A tryptophan on a helix, flanked by leucines and histidines, marks this site on the Octopus protein P subunit p14-like isoform X2. The binder is a nanobody. Nothing here is measured in a lab: structures and outcomes alike are computed.

The target sequence, which may be a single domain, is MKTLKLQRIVVKSPLRNWFLLVKIEFADQNNTIKAASFKSLLLMAVRSLHGEIAASANIFVRKFDEQKLETILMVPHTHLLHLWTSIITVTNLCDKACTLHVLQVSQHLMAIGNSSRQLSYPT

The starting nanobody is QLQLVESGGGLVQPGGSLRLSCEASGFTFSNAILGWYRQAPGKQRELVAFIDTDGTTGYADSVKGRFTISRDNAKNTVYLQMNSLRPEDTAIYYCAALEIEHNRFNGLWGKGTPVTVSS

Modelled complex:
Amino acid sequence: MKTLKLQRIVVKSPLRNWFLLVKIEFADQNNTIKAASFKSLLLMAVRSLHGEIAASANIFVRKFDEQKLETILMVPHTHLLHLWTSIITVTNLCDKACTLHVLQVSQHLMAIGNSSRQLSYPT
Amino acid sequence: QLQLVESGGGLVQPGGSLRLSCEASGFTFSNAILGWYRQAPGKQRELVAFIDTDGTTGYADSVKGRFTISRDNAKNTVYLQMNSLRPEDTAIYYCAALEIEHNRFNGLWGKGTPVTVSS
Repeated sequence: MKTLKLQRIVVKSPLRNWFLLVKIEFADQNNTIKAASFKSLLLMAVRSLHGEIAASANIFVRKFDEQKLETILMVPHTHLLHLWTSIITVTNLCDKACTLHVLQVSQHLMAIGNSSRQLSYPT
Repeated sequence: QLQLVESGGGLVQPGGSLRLSCEASGFTFSNAILGWYRQAPGKQRELVAFIDTDGTTGYADSVKGRFTISRDNAKNTVYLQMNSLRPEDTAIYYCAALEIEHNRFNGLWGKGTPVTVSS
């Protein structure tokens, strides 16, 4: 007769994804960038700052508005610090001087933009 | 005012130990993900260790087994215990904090504390 197995399940908080609304500000307002180029350059910045293990993280460009130069990035919680530090150290994209601004951070994609009209850029 | 202040750096011989401290003010420390980064002369800044709000830690491969990150939320302080130091650990060490709370996002770098490992 097989005994019912008593399991002790320790439920840790599941890994979550975060959504970052990021604005790309070029010094020359005529400059632009495509989503694929932005993602590739961002991943290079992550690798430079955090090494190869961080570069394997699932960072996704969920939305990219070429006209507004705004993007929504999705990153696992385990790499949120890594992504943020990489974003704030970027000074150029394709040798075009720029600054990246994190306008909003949320655990829910639909929450992005709901309070953006009242946000101040963090310094 | 939001601040991070590192201390505990200095000159140490190879094989020695140092304990770095980073004291935070102006934000809710228990809601922050904390990290130590370092920058050697002529090199890019790199991650050394991080500690999440739940105590989960991660380390760069180059320091695993030698360095230990810890946090004391009552003192608003994150620590880096550095043992078995090597000359290649010579760098300026920076504290980073990322506070996430509801609709707020506060990220900070410290000013850095120099560590020199030399005979």

Numbering runs sequentially along each chain, not by an antibody scheme. The tryptophan is target W84, and the binder's CDR3 meets it with L98 and F105, while I100 reaches target W18 and L80. In the framework, binder Y37 hydrogen-bonds to target H50 and T85, and binder L47 pairs its backbone with target L49. Each candidate applies one or more swaps to the incumbent, the best binder so far.

With I33D and I100F on the binder, predicted affinity drops far below that of the start. In the incumbent, I33 of CDR1 rests on target L81, and I100 of CDR3 on target W18 and L80. The candidate has no reliable bound structure. A carboxylate beside a leucine or an oversized ring could each be responsible.

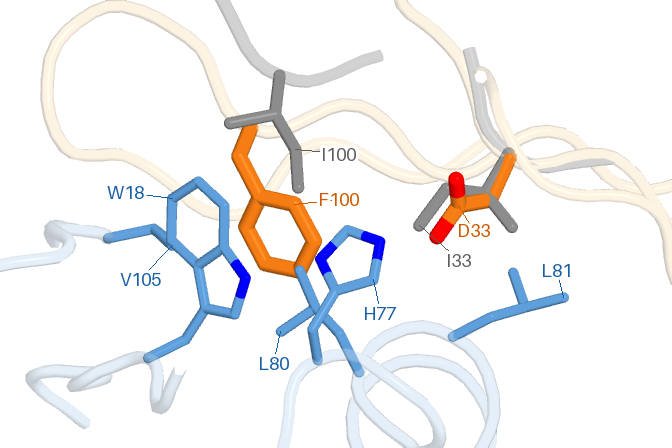
Swaps I33D and I100F laid onto the earlier pose near target W18, L80 and L81, with old side chains gray, new ones orange and target residues blue. Here and below, any dashes link polar atoms that lie close in one sampled model; the discussion ignores those that don't recur across predictions.

Should the binder carry G107F, its affinity is expected to fall sharply. This CDR3 glycine only grazes target W84, and with phenylalanine there the complex cannot be modelled with confidence. The ring may lack room in the loop as it stands, and the start remains the incumbent.

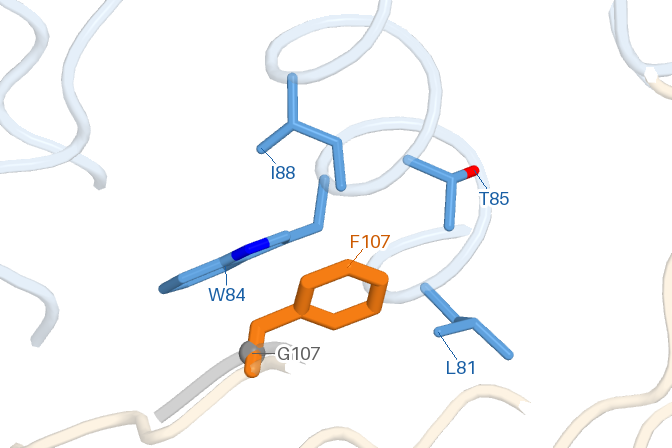
Swap G107F beside target L81, W84, T85 and I88.

For predicted binding, F105I is beneficial, and it becomes the incumbent. The CDR3 phenylalanine lies against target W84, V102 and V105; isoleucine keeps W84 and V105, while binder R45 loses its contact with target L49. Lost contacts do not explain a gain, though a smaller hydrophobic side chain may sit more easily beside the tryptophan.

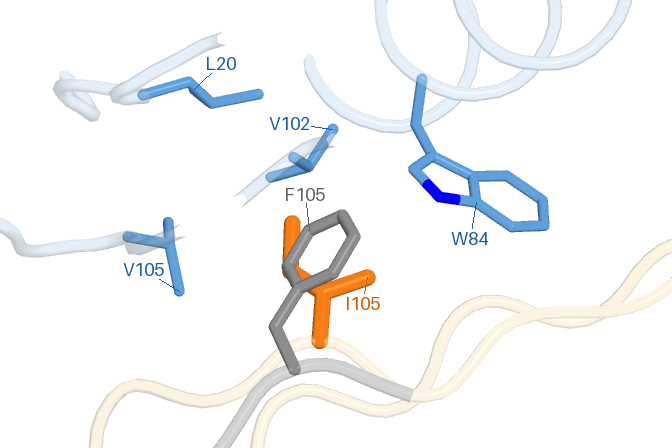
Swap F105I beside target W84, V102 and V105.

G107K with L108T leaves computed affinity far below the incumbent's. Both original CDR3 residues merely brush target W84, and the candidate finds no dependable placement. Lysine would bring length and charge to a largely nonpolar surface, a plausible cost that cannot be separated from losing the leucine.

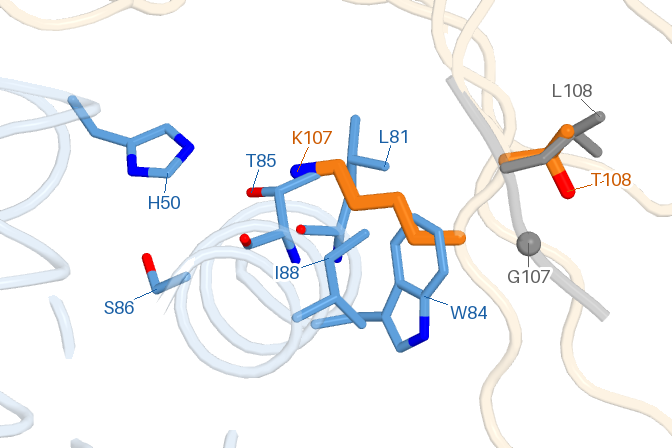
Swaps G107K and L108T laid onto the earlier pose near target W84, T85 and I88.

Should the binder carry L34M, its predicted affinity falls steeply. L34 in CDR1 hardly reaches target L81, yet this conservative swap leaves no trustworthy complex. The contacts do not account for that; perhaps the leucine supports CDR1 from within in a way flexible methionine does not.

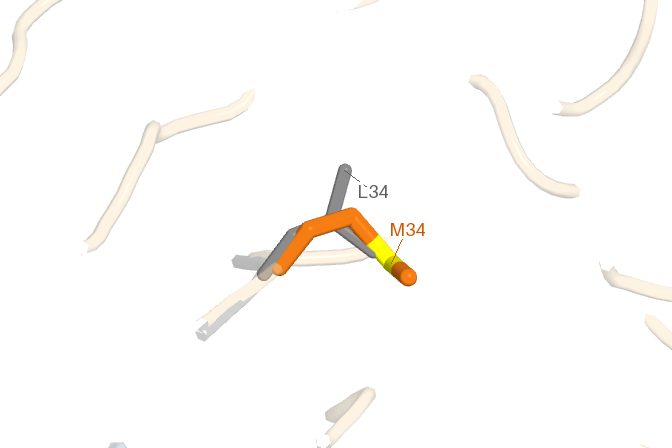
Swap L34M, with no target residue close enough to draw.

For modelled binding, G107F on the I105 incumbent is about neutral, and it is not kept. Where glycine skims target W84, the ring now lies on W84, T85 and I88. Binder L47 and F50 pick up target I53, but binder W109 loses target I88, so gains and losses may cancel. The same swap fares far worse alongside binder F105, which suggests that the bulk at position 105 limits what 107 can accept.

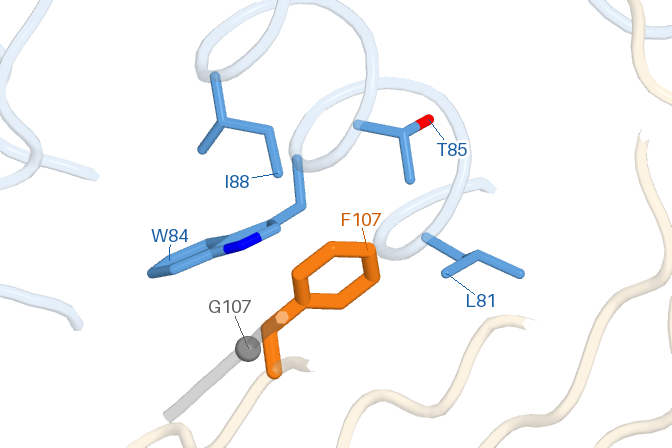
Swap G107F near target L81, W84, T85 and I88.

The candidate with L34D, L98Y and N103S has much lower predicted affinity than the incumbent. Binder L98 normally nestles among target L80, L81 and W84, whereas L34 is marginal to target L81 and N103 to target V105 and S106. No convincing complex emerges. Tyrosine may crowd the hydrophobic patch, or aspartate may unsettle CDR1, but no swap is isolated.

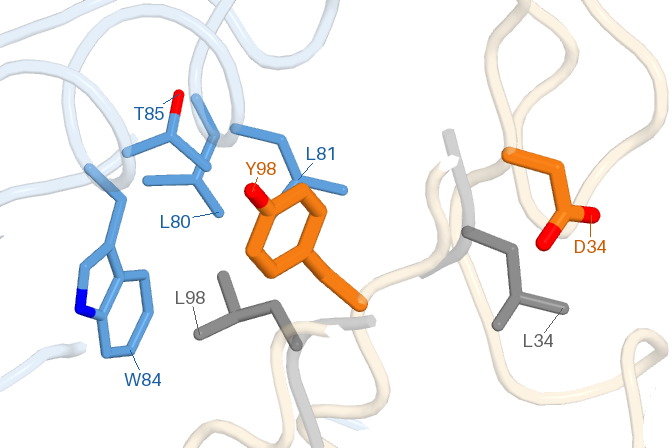
Swaps L98Y and L34D near target L80, L81, W84 and T85.

Should the binder carry D52T and G107S, its computed affinity falls a long way. D52 in CDR2 hydrogen-bonds to target H77, and G107 lies at the edge of target W84. The candidate's placement is uncertain. Threonine may not reproduce that bond, or serine may restrict a backbone that relies on glycine's freedom.

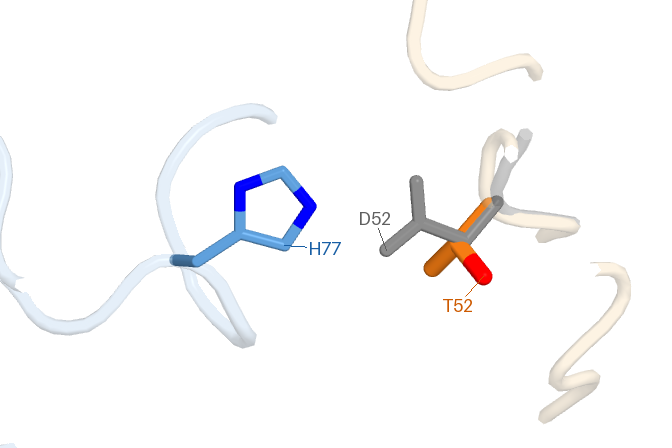
Swap D52T laid onto the earlier pose beside target H77.

For predicted binding, the combination of F50Q, L98F and I100A is very harmful. It alters the CDR2 ring on target H82 along with the CDR3 side chains covering target W18, L80, L81 and W84, and no credible pose remains. Glutamine and alanine give up nonpolar surface and phenylalanine changes its shape, so any of them could contribute.

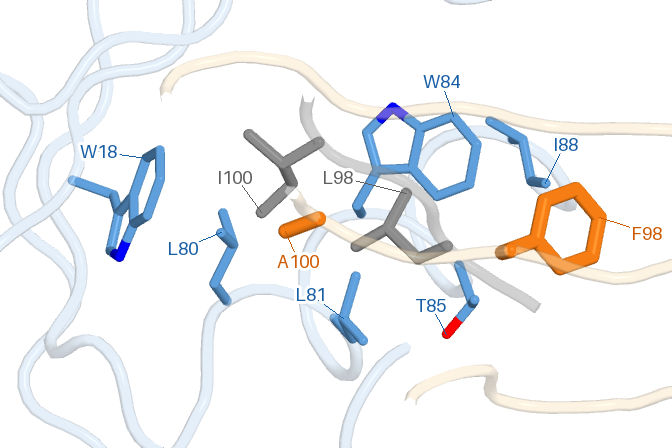
Swaps L98F and I100A near target W18, L80, L81 and W84.

With F50Y and D54W in CDR2, predicted affinity rises above the incumbent's, and both are carried forward with F105I. Tyrosine keeps the contact with target H82. Aspartate at 54 scarcely meets target K12, whereas tryptophan settles against target H77, and binder D52 loses its hydrogen bond to that histidine. A broad ring against the imidazole may outweigh the lost bond, although the credit belongs to the pair.

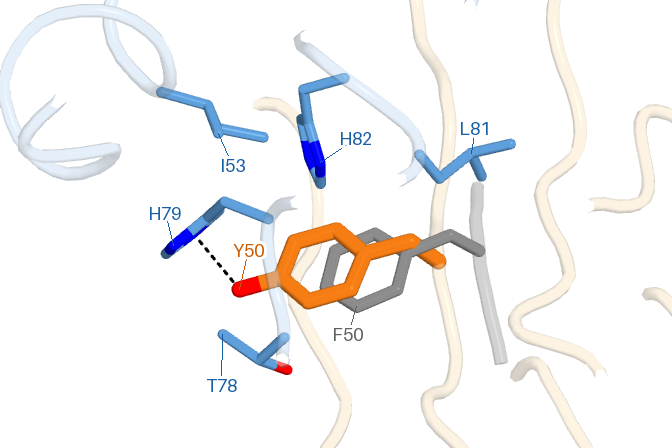
Swap F50Y near target I53, T78 and H82.

Should the binder carry W54L, A97R and I105V, its affinity is predicted to fall heavily. In the incumbent, W54 covers target H77, I105 touches target W84, V102 and V105, and A97 in CDR3 lies just at the reach of target L81 and W84. The candidate cannot be placed reliably. Shrinking the packing side chains may loosen the fit, and arginine may be hard to house in an alanine's space.

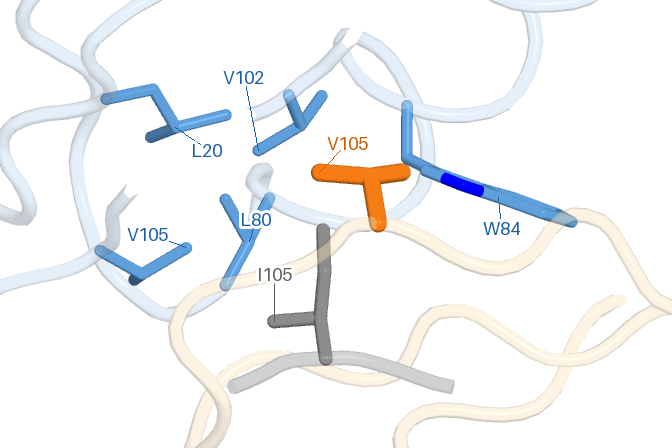
Swap I105V laid onto the earlier pose near target W84, V102 and V105.

For computed binding, Y50N with G107K is strongly detrimental. Asparagine removes the ring that meets target H82, lysine replaces the glycine bordering target W84, and the bound arrangement becomes unclear. Lysine at 107 again accompanies a large loss, consistent with charge being unwelcome there, but again it has a partner that could share the blame.

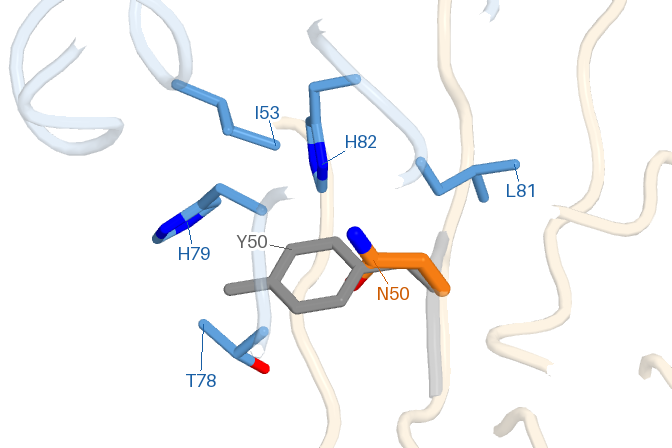
Swap Y50N laid onto the earlier pose near target I53, T78 and H82.

With I105P alone, modelled affinity is far lower than the incumbent's. Isoleucine spans target W84 on the helix and V102 and V105 on the strand; the proline candidate yields no settled complex. Proline is shorter, constrains the backbone and lacks an amide hydrogen, which may disturb CDR3 in this particular sequence.

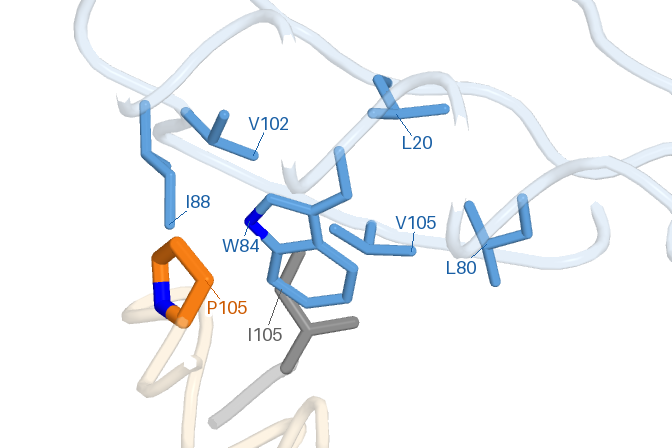
Swap I105P near target W84, V102 and V105.

Should the binder carry N103S and I105Y, its expected affinity falls. Tyrosine retains the contacts with target W84, V102 and V105 and adds a hydrogen bond to the V102 backbone. Binder I33 also gains target L80, and binder I100 gains target V105. However, the backbone hydrogen bond between binder N103 and target V105 disappears, leaving serine only loosely near the strand. That pairing may matter more than the added contacts, though the swaps are not tested apart.

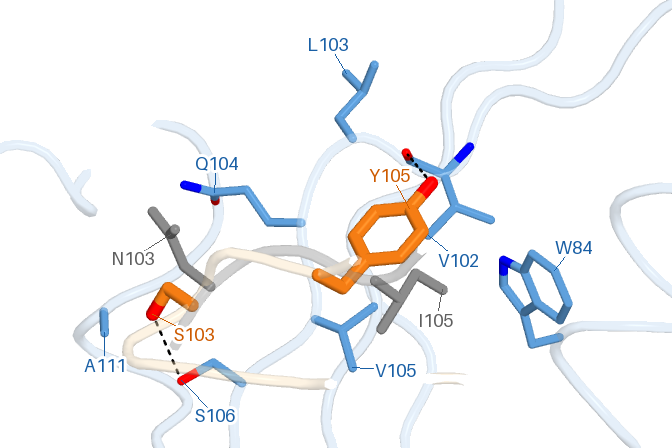
Swaps I105Y and N103S near target W84, V102, V105 and S106.

For predicted binding, I33T, L34F and I105P together are beneficial, and this candidate becomes the incumbent. Threonine keeps target L81 but gives up isoleucine's contact with target H77, and F34 stays as peripheral to L81 as leucine is. Proline holds target V102 and V105 while releasing W84, and binder I100 gains target V105. Since I105P alone fares far worse, one or both CDR1 swaps evidently change its setting. The contacts do not show how; a shift in the way the loops support each other is one possibility.

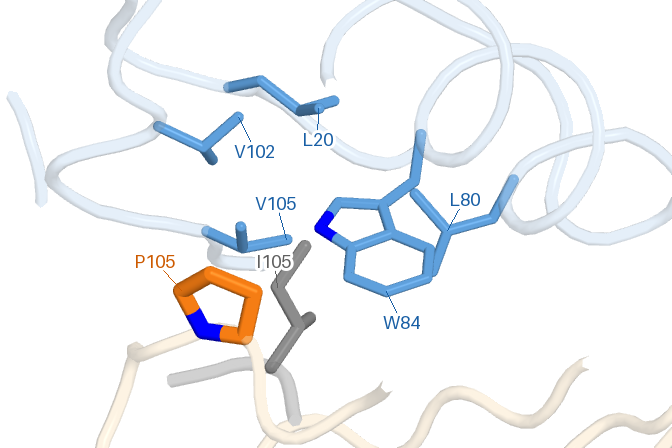
Swap I105P beside target L80, W84, V102 and V105.

With the reversions F34L and W54D, computed affinity ends up far below the incumbent's. Binder position 34 hardly touches target L81 either way, but aspartate at 54 makes no lasting contact where tryptophan leans on target H77. That lost packing is the visible explanation, although removing F34 may also withdraw support that the proline-bearing loop needs.

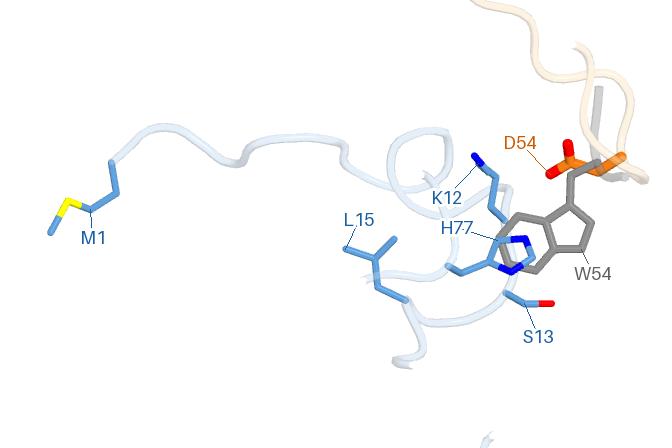
Swap W54D near target K12, S13 and H77.

Should the binder carry Y50F, G107F and L108Y, its predicted affinity declines severely. Binder Y50 lies against target I53 and H82, while G107 and L108 only skirt target W84. With no secure pose for the candidate, the cause stays open. Adjacent new rings may crowd CDR3, or the tyrosine hydroxyl at 50 may matter.

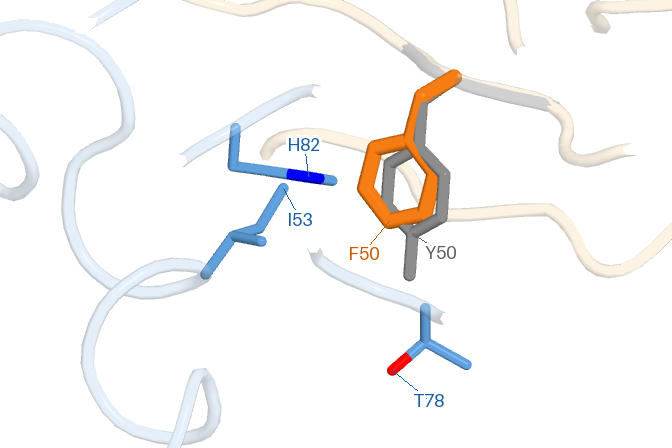
Swap Y50F laid onto the earlier pose near target I53, T78 and H82.

For modelled binding, the set Y50F, W54Y and L108Y is very damaging. Binder F50 keeps target H82 but trades I53 for T78, Y54 leaves target H77 to lie on R16 and hydrogen-bond to Q107, and Y108 stays marginal to target W84. Binder D52 and T56 now engage target H77, and binder L47 reaches target H82. Meanwhile binder Y37 and R45 lose target L49, and Y37 loses its bond to target H50. The nanobody seems to shift toward its CDR2 side at the framework's expense.

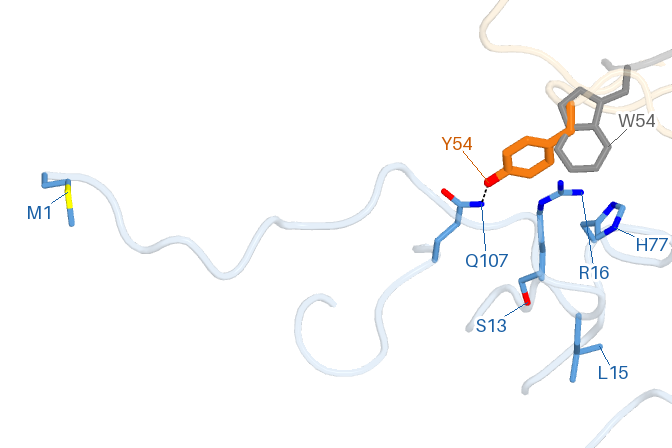
Swap W54Y near target R16, H77 and Q107.

The best design overall carries I33T, L34F, F50Y, D54W and F105P relative to the start, and its predicted binding is far better, with a confidently modelled interface.

Its sequence is QLQLVESGGGLVQPGGSLRLSCEASGFTFSNATFGWYRQAPGKQRELVAYIDTWGTTGYADSVKGRFTISRDNAKNTVYLQMNSLRPEDTAIYYCAALEIEHNRPNGLWGKGTPVTVSS

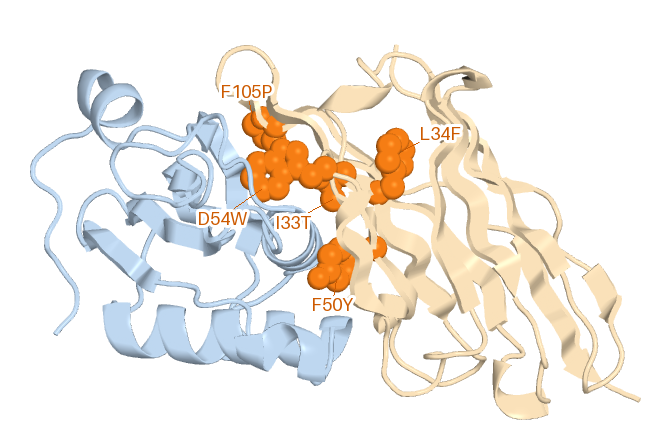
The whole final complex, with the target pale blue, the binder pale orange and side chains that differ from the start as orange spheres.

The predictions favor a binder that covers target W18, L80, L81 and W84 with aliphatic side chains, here L98 and I100, with T33 alongside on target L81. Along the target strand, they favor a backbone hydrogen bond from binder N103 to target V105 and a compact nonpolar residue at binder position 105. Isoleucine does better there than phenylalanine, and proline succeeds only in the company of T33 and F34. In CDR2 they favor aromatic rings against the target's histidines, Y50 on H82 and W54 on H77, with binder T53 also hydrogen-bonding to H77.

The framework carries the rest of the modelled interface, though no swap tests it directly. Binder Y37 hydrogen-bonds to target H50 and T85, Q44 bonds to target S48, R45 and L47 hold target L49, and W109 rests on target T85.

The predictions disfavor candidates that put charge at binder positions 33, 34, 97 or 107, trade the ring at 50 for a polar amide, replace W54, or put aromatics at 98 or 100, although this evidence comes from combined swaps. No replacement tried improves on glycine at 107, and position 34 is sensitive despite hardly meeting the target. At 105 and 107, the predicted effect of a swap depends on the rest of the binder, so each needs judging in the sequence that will carry it.